Researcher: The target is TeaD, a TRAP-T-associated universal stress protein from Pelotomaculum propionicicum. Its site comprises a strand near the C-terminus and the neighbouring helices and loops.

Target sequence: MFENILVAYDGSIHSVKALSIAIDLCRKYGSALNVVMAVNLPQLPESGGALQDSASHRGDLDRAAAMAEQAGVRVVTHLLRGTVASTLERFALENKFDLVIVGARGRGAVKRFLMGSVSTHLVANLDCPVMVVKEKNA

Starting minibinder, 67 residues: MEKLKFQEYPLRFELGGEEFEVFVVSTDYEDEDSPIKGPFLYFENEDFEIVIFTNKNFLLKVLLKKE

Folding the sequences together gives this model.
Amino acid sequence: MFENILVAYDGSIHSVKALSIAIDLCRKYGSALNVVMAVNLPQLPESGGALQDSASHRGDLDRAAAMAEQAGVRVVTHLLRGTVASTLERFALENKFDLVIVGARGRGAVKRFLMGSVSTHLVANLDCPVMVVKEKNA
Amino acid sequence: MEKLKFQEYPLRFELGGEEFEVFVVSTDYEDEDSPIKGPFLYFENEDFEIVIFTNKNFLLKVLLKKE
């Protein structure tokens, strides 16, 4: 069934729900969970700020991993640097996940389905199933 | 987005401790500024919407493994 599931996580309420759903799927199917956070490239020519941002994002990933571990799900975290959409795309294509889960952006999109630029990019470019999770009130 | 219910009764599916109503969406996703095509599974309840973009074989796997 599903062996490896990837969830994109940024600590937002949308991504926390996406993580909760990913954990539940991993329990149901016995899958391994991968949690990925992609952060924007540092601006030129800064060097110190990137280290501080990495420590904060690692804390967010540690909390996400704890949620999975409390549910008895094997989890690996990944902190990646780069343009968010393209970095996530490359990672997902290189590692051959069975399902990729992302939060949708809930702003002023076309009325048929509300999706942000990251989720739209991944749906258009990945070669595996993509699940998009949106909270209606956010 | 045009939602099509399963013919005789809505399917319900539990994800993340919450129950969802499941639909097949027959429209192309091109209207969302993306040329994404195919039938999709759409899950919703009062608080959340979930869409799975995939090929037909994945949809069959999800529908056959509901518990």
């Amino acid at each position: 069934m599903f062996e490896n599931i990837l969830v994109a996580y940024d600590g937002s309420i949308h991504s926390v729900k996406a993580l909760s759903i990913a954990i539940d799927l991993c329990r149901k199917y016995g899958s391994a969970l991968n949690v990925v956070m992609a952060v924007n490239l540092p601006q030129l020519p800064e060097s110190g700020g990137a280290l501080q941002d990495s420590a904060s994002h690692r804390g967010d990933l540690d909390r996400a991993a704890a949620m999975a571990e409390q549910a008895g799900v094997r989890v690996v975290t990944h902190l990646l640097r780069g343009t968010v959409a393209s970095t996530l795309e490359r990672f997902a294509l290189e590692n051959k996940f069975d399902l990729v889960i992302v939060g949708a952006r809930g702003r002023g999109a076309v009325k048929r389905f509300l999706m942000g630029s990251v989720s739209t990019h991944l749906v258009a470019n990945l070669d595996c199933p993509v699940m998009v999770v949106k909270e209606k009130n956010a | 987005m045009e939602k099509l219910k399963f013919q005789e009764y809505p399917l319900r599916f539990e994800l993340g401790g919450e129950e969802f109503e499941v639909f097949v969406v027959s429209t192309d996703y091109e209207d969302e500024d993306s040329p994404i095509k195919g039938p999709f599974l759409y899950f919703e309840n009062e608080d959340f919407e979930i869409v799975i973009f995939t090929n037909k074989n994945f949809l069959l796997k999800v529908l056959l493994k509901k518990e």

How do they meet?

Modeller: All the structures and binding outcomes we discuss come from computation, and none is measured. The binder's sixth strand pairs with the target's, with backbone hydrogen bonds from binder E49, V51 and F53 to target K134, V132 and V130. The binder's helix lies by the target's N-terminus. Each variant mutates the template, meaning the best binder so far.

Researcher: Binder loop residue D47 shares a backbone hydrogen bond with target K136. On the sixth strand, F48 touches target K17 and E135, and I52 touches target M131. Gain, loss or no change from D47->L + F48->R + I52->E?

Modeller: A predicted loss, with no reliable placement of the binder. Putting a charge against the target's nonpolar M131 may be costly, but any of the three mutations could contribute.

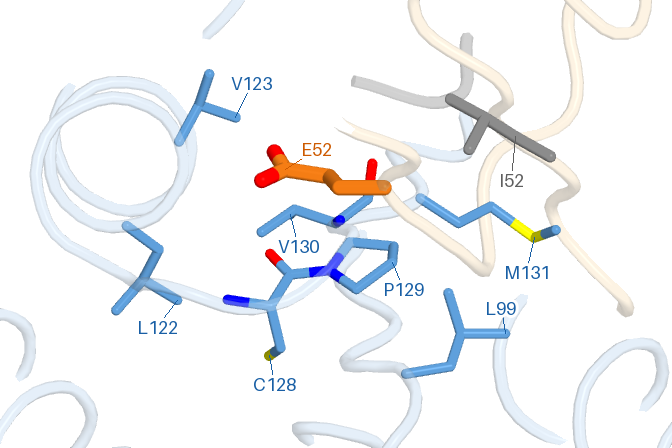
I52->E overlaid on the template's pose near target P129, V130 and M131, with the old side chain gray, the new one orange and target residues blue. Here and below, any dashes link polar atoms that lie close in one sampled model; the text goes by what most predictions agree on, which may be fewer bonds.

Researcher: Would F48->T alone, removing the ring against target K17 and E135, likely compromise the binder's hold?

Modeller: Unlikely; the predicted hold stays about the same. Threonine still touches target K17 but leaves E135, suggesting that the ring is dispensable. The template is unchanged.

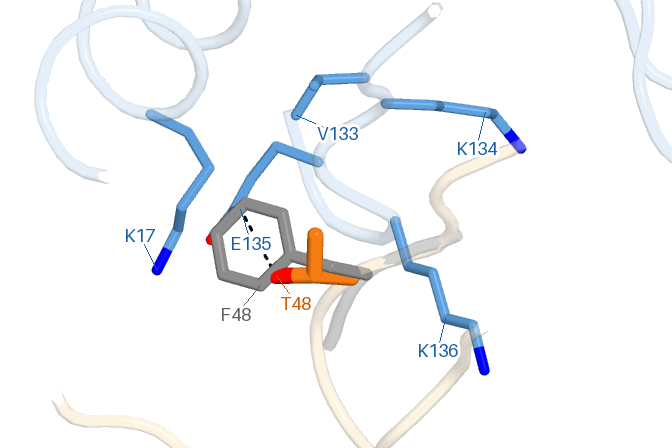
F48->T beside target K17 and E135.

Researcher: Binder E2 sits in a loop without stable target contact. Does E2->D give better affinity than the template has?

Modeller: No, about equal predicted affinity. Aspartate keeps the charge and likewise finds no lasting partner.

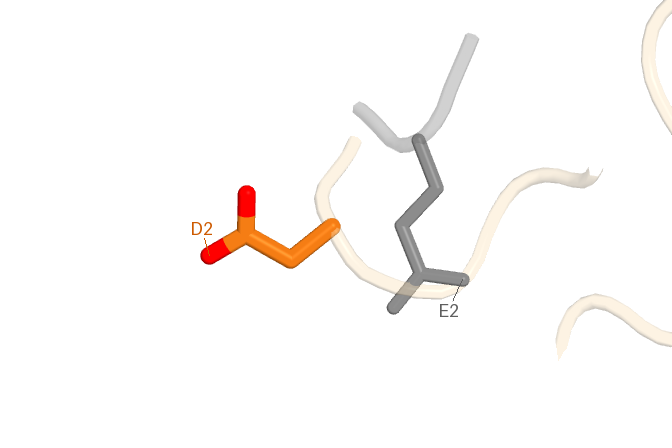
E2->D, with no target residue near enough to draw.

Researcher: In the binder's loops, G17 grazes target D24 and E32 has no regular partner, while helix residue K61 touches target M1. Weaker or stronger with G17->K + E32->W + K61->F?

Modeller: Weaker, as modelled. The binding geometry becomes uncertain, so contacts cannot explain it. Replacing a flexible glycine might strain its loop.

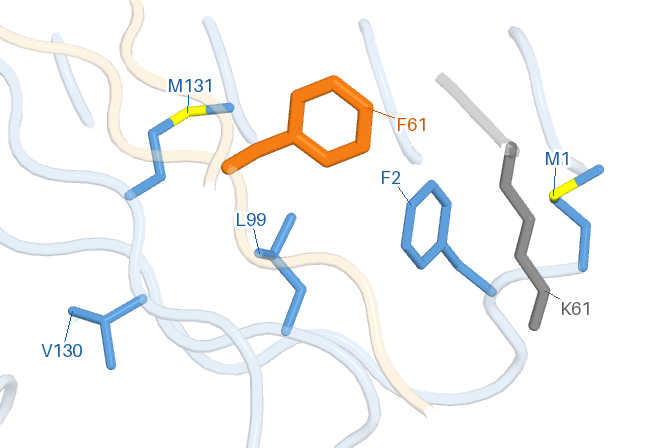
K61->F overlaid on the template's pose near target M1, F2 and L99.

Researcher: K65, on the binder's helix, rests against target Y29. Gain, loss or no change from K65->M?

Modeller: Essentially no predicted change. Methionine touches target Y29 and M1, while binder F58 leaves target L99. The positive charge seems unnecessary here, and the starting design remains the template.

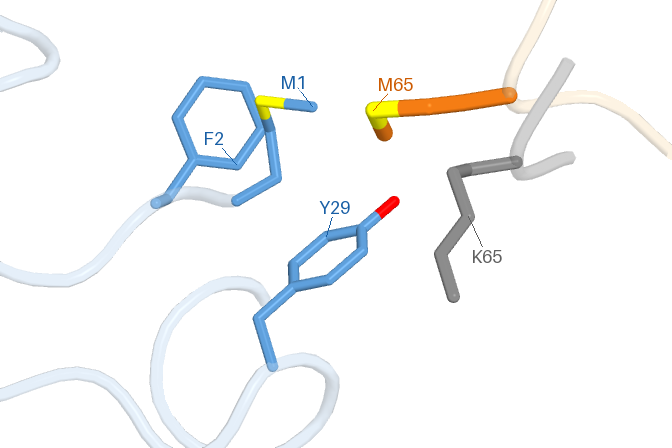
K65->M beside target M1, F2 and Y29.

Researcher: Binder loop residue N45 hydrogen-bonds through its backbone to target K136, F48 touches target K17 and E135, and K61 meets target M1. Would N45->S + F48->T + K61->E likely loosen the hold?

Modeller: Unlikely; it is predicted to tighten, and this becomes the template. S45 keeps the bond, T48 touches target K17, and E61 has no lasting contact. Binder E14 gains a salt bridge to target K28, though it also nears the like-charged D24. Since F48->T alone is neutral, the benefit probably involves the other mutations or the combination.

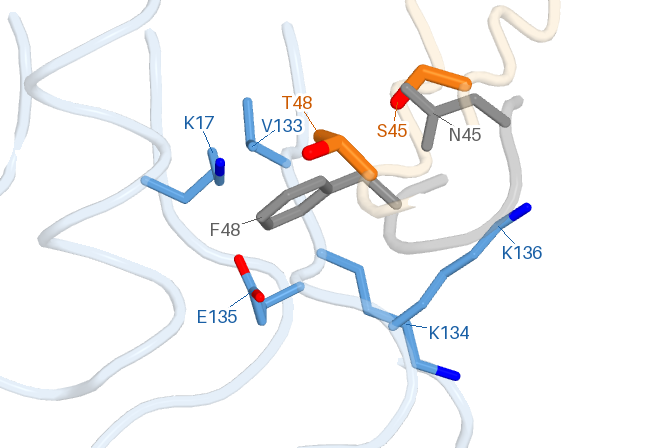
F48->T and N45->S near target K17, E135 and K136.

Researcher: On the binder's strands, L15 lies against target I21, D24 and L25, and P35 brushes target T120 and A124. Binder E49 has a backbone bond and salt bridge with target K134 and touches K136. Does L15->A + P35->S + E49->P improve affinity?

Modeller: No, predicted affinity is far poorer, and no dependable complex emerges. Proline lacks the amide hydrogen used in strand pairing, and alanine removes most of leucine's nonpolar surface. Both are plausible causes, but neither is isolated.

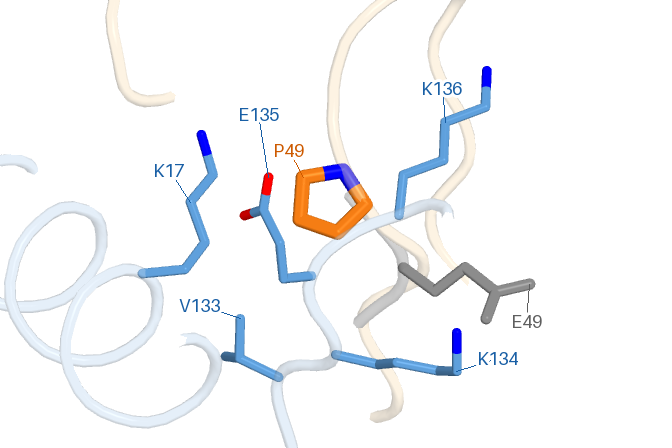
E49->P beside target V133, K134 and K136.

Researcher: In this template, binder R12 on the first strand and F58 and K66 on the helix all lack stable target contacts. Weaker or stronger with R12->S + F58->Q + K66->L?

Modeller: Much stronger in the prediction, so all three carry forward. Q58 hydrogen-bonds to the backbone of target D127 and touches P129, while L66 grazes target Y29. Binder T48 gains a hydrogen bond to target K17, and binder F13 meets target K28 as the E14 salt bridge goes. Glutamine's amide may suit that target loop because it can bond where phenylalanine cannot, though the credit belongs to the set.

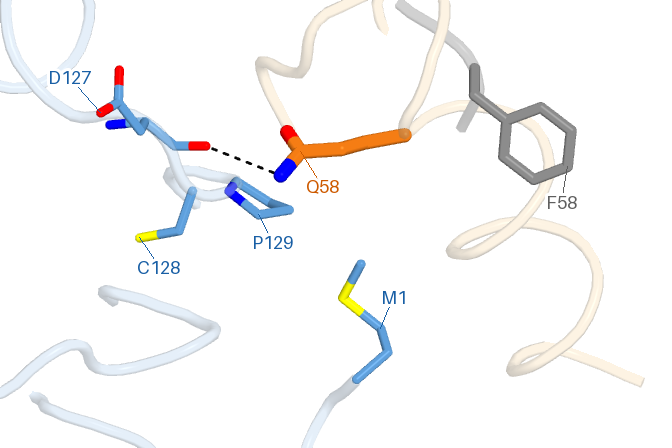
F58->Q near target D127 and P129, with the old binder overlaid on the new pose.

Researcher: Binder P35, on the fourth strand, now has no persistent target contact. Gain, loss or no change from P35->Y?

Modeller: A predicted gain, and the template takes it. Tyrosine makes no lasting contact either, but its neighbour S34 gains a hydrogen bond to target T120. Removing proline's backbone constraint may let the strand settle better.

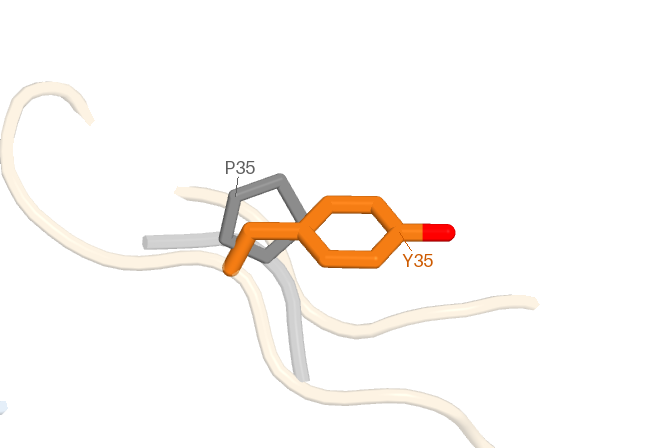
P35->Y, with no target residue within drawing range.

Researcher: Binder D47 pairs with the backbone of target K136, while E61 touches target M1 and L66 brushes target Y29. Would D47->Q + E61->M + L66->R likely compromise the hold?

Modeller: Yes, severely, according to the prediction. Q47 keeps its bond and R66 grazes target K28 and Y29, but M61 loses its contact. The hydrogen bonds from binder T48 and Q58 also disappear. Removing two acids and adding a base may be unfavorable near the target's lysines.

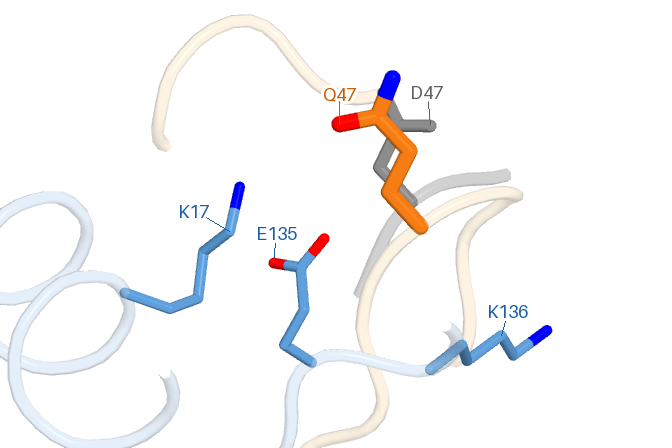
D47->Q near target K17, E135 and K136.

Researcher: Binder loop residue D33 forms a salt bridge with target R105. Binder K65 now touches target M1, F2 and Y29, hydrogen-bonding to M1 and Y29. Does D33->E + K65->R give better affinity?

Modeller: No, computed affinity is about equal, so the template stays. Both replacements preserve charge and contacts, which suggests some tolerance of side-chain length.

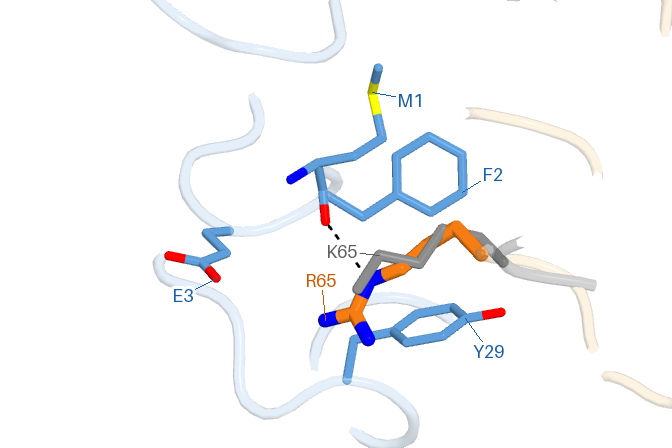
K65->R beside target M1, F2 and Y29.

Researcher: The binder's own M1, in a loop, currently has no stable partner, and its helix residue V62 touches target M1 and P129. Weaker or stronger with M1->I + V62->I?

Modeller: Stronger, as predicted, making this the template. Binder I1 just reaches target L114, and I62 adds target F2 to valine's contacts. The extra carbon may fill that nonpolar patch better, although either mutation could be responsible.

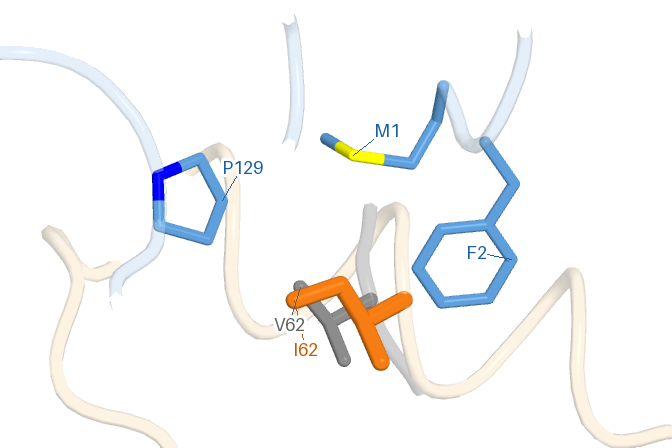
V62->I against target M1, F2 and P129.

Researcher: In the binder's loops, E2 lacks a partner and G16 grazes target D24, while strand residue I52 touches target M131. Gain, loss or no change from E2->D + G16->A + I52->V?

Modeller: A modelled loss. D2 stays free, A16 touches target S20 and I21 and bonds to D24, and V52 still meets target M131. However, binder Y29, D31 and S34 lose contacts with target M115. With E2->D neutral earlier, a shift caused by the added methyl at 16 or the smaller side chain at 52 seems likelier.

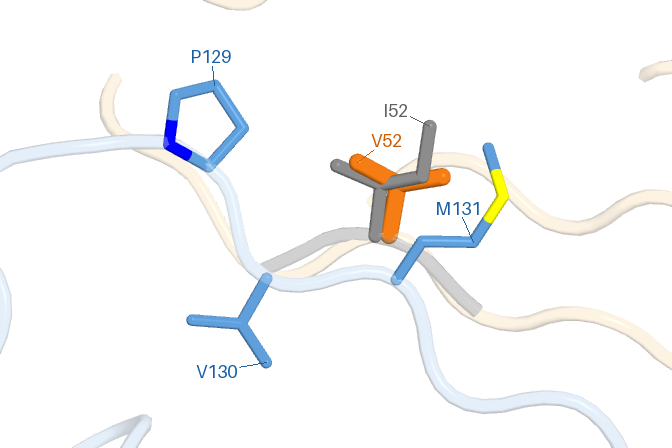
I52->V beside target P129, V130 and M131.

Researcher: Binder F53, on the sixth strand, nestles against target M115, V123 and V132 and pairs with V130. Binder G16 brushes target D24, and D47 bonds to target K136. Would G16->A + D47->K + F53->N likely weaken the hold?

Modeller: Yes, a large weakening is predicted. A16 again reaches target S20, I21 and D24, and K47 and N53 keep their backbone bonds. But N53 packs only against target V123. Losing the ring's nonpolar cover could matter, though this variant cannot separate the causes.

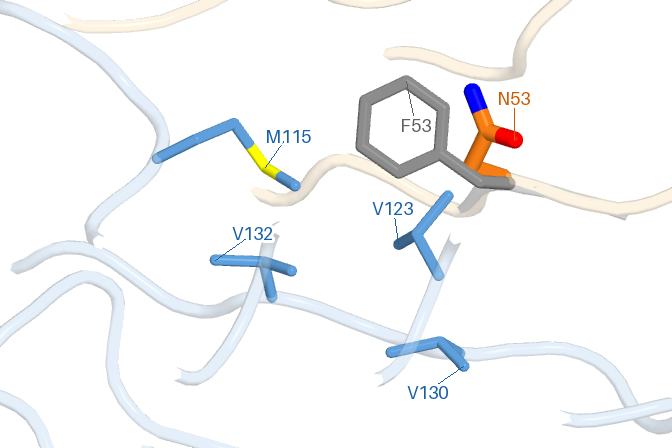
F53->N among target M115, V123, V130 and V132.

Researcher: Binder E14, on the first strand, hydrogen-bonds through its backbone to target K28. Does E14->D improve on the template's affinity?

Modeller: No, expected affinity is about equal, and the template stands. The bond persists, presumably because it does not rely on side-chain length. Binder Y29 adds a hydrogen bond to the backbone of target F113 without evident benefit.

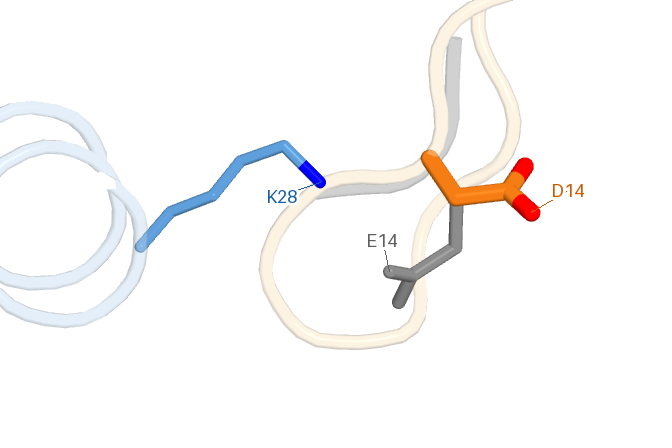
E14->D beside target K28.

Researcher: Weaker or stronger with F53->N alone, replacing the ring that meets target M115, V123 and V132?

Modeller: Much weaker in the model. Asparagine retains the backbone bond to target V130 and contact with V123, but loses M115 and V132. Binder Y29 and D31 also let go of target M115. A small polar side chain apparently cannot cover this hydrophobic patch or support the contacts around it, even with its backbone still paired.

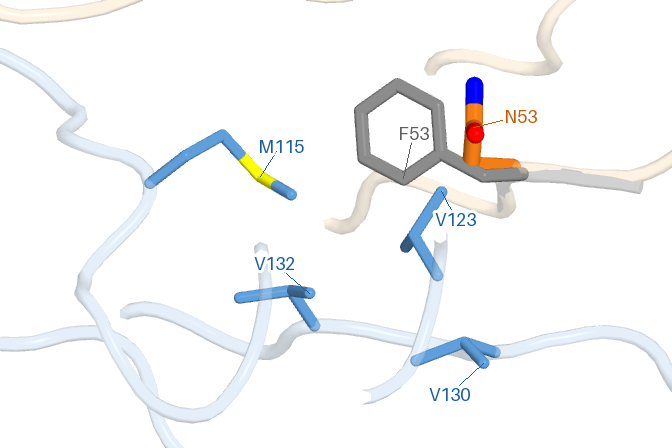
F53->N facing target M115, V123 and V132.

Researcher: Binder Y29, on the third strand, lies against target L114 and M115. Binder D47 bonds to target K136, and F53 covers that same hydrophobic patch. Gain, loss or no change from Y29->K + D47->N + F53->N?

Modeller: A large predicted loss. K29 has no lasting contact, N47 keeps its bond, and N53 retains only target V123 and V130. F53->N alone is already very costly, so the price of losing the tyrosine is unclear.

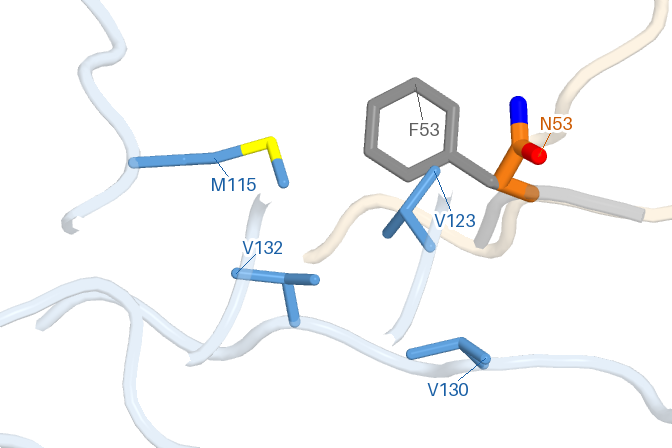
F53->N with target M115, V123, V130 and V132 nearby.

Researcher: Binder E14 bonds to target K28, loop residue E46 skims target K136, and L66 grazes target Y29. Would E14->R + E46->K + L66->A likely compromise the hold?

Modeller: Yes, the computed hold is far weaker. R14 and K46 keep the old contacts, and A66 gains a backbone hydrogen bond to target Y29. Elsewhere, binder F13 leaves target K28, and T48 loses its bond to target K17. Turning two acids into bases near target lysines may cause repulsion, though the smaller residue at 66 could contribute.

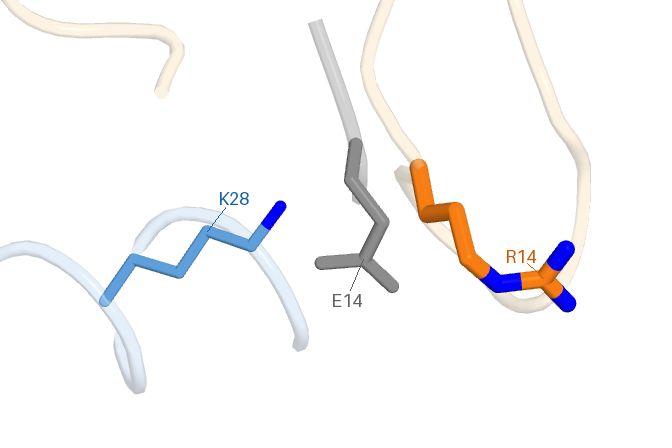
E14->R beside target K28.

Researcher: Binder E19, on the second strand, has no stable partner, while F53 touches target M115, V123 and V132. Does E19->D + F53->N give better affinity?

Modeller: No, poorer predicted affinity. D19 remains unengaged, and N53 again loses target M115 and V132, the probable cause. The drop is smaller than with F53->N alone, which the contacts do not clearly explain.

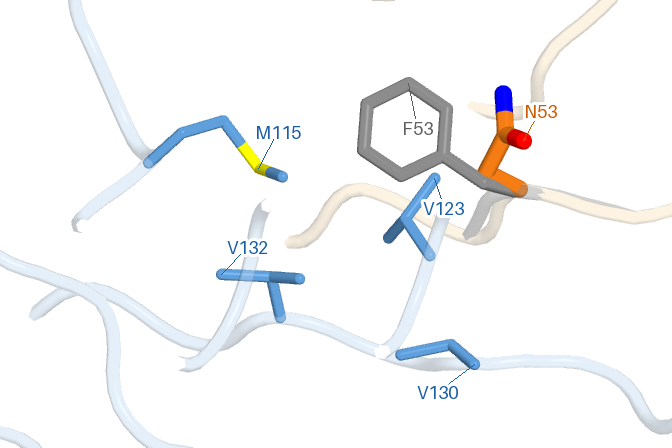
F53->N next to target M115, V123 and V132.

Researcher: Which design comes out best overall?

Modeller: The template carrying M1->I + R12->S + P35->Y + N45->S + F48->T + F58->Q + K61->E + V62->I + K66->L. It is predicted to bind far better than the start, with a confidently modelled interface.

Final sequence: IEKLKFQEYPLSFELGGEEFEVFVVSTDYEDEDSYIKGPFLYFESEDTEIVIFTNKNQLLEILLKLE

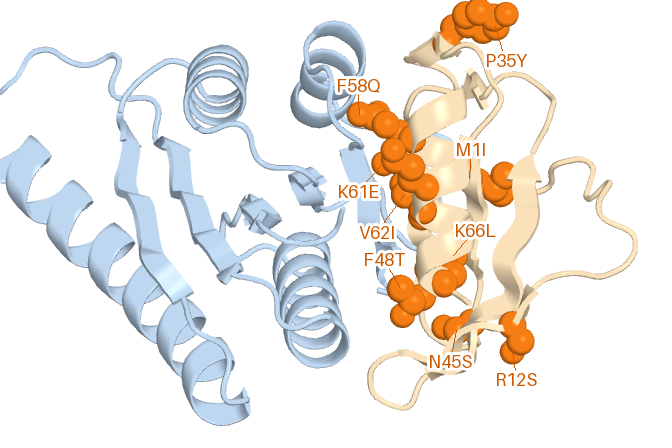
The final complex, with the target pale blue, the binder pale orange and side chains that differ from the start as orange spheres.

Researcher: What does this target want from a binder?

Modeller: The predictions favor backbone pairing from binder positions 47, 49, 51 and 53 to target K136, K134, V132 and V130, surrounded by nonpolar packing. The clearest side-chain preference is at binder 53, where phenylalanine covers target M115, V123 and V132. Binder L15, I50 and I52 supply aliphatic contacts around target I21 and M131, and binder I62 meets target M1, F2 and P129, though their individual contributions are not isolated.

Around that core, the favored design has polar side chains at binder 34, 48 and 58, hydrogen-bonding to target T120, K17 and the D127 backbone. Tyrosine is preferred to proline at binder 35, while 65 tolerates methionine or arginine.

The predictions argue most directly against asparagine at binder 53. With less certainty, because those mutations come in groups, they also discourage proline in the pairing strand, a charge at 52, trimming L15, and added positive charge near target K17, K28 and K136.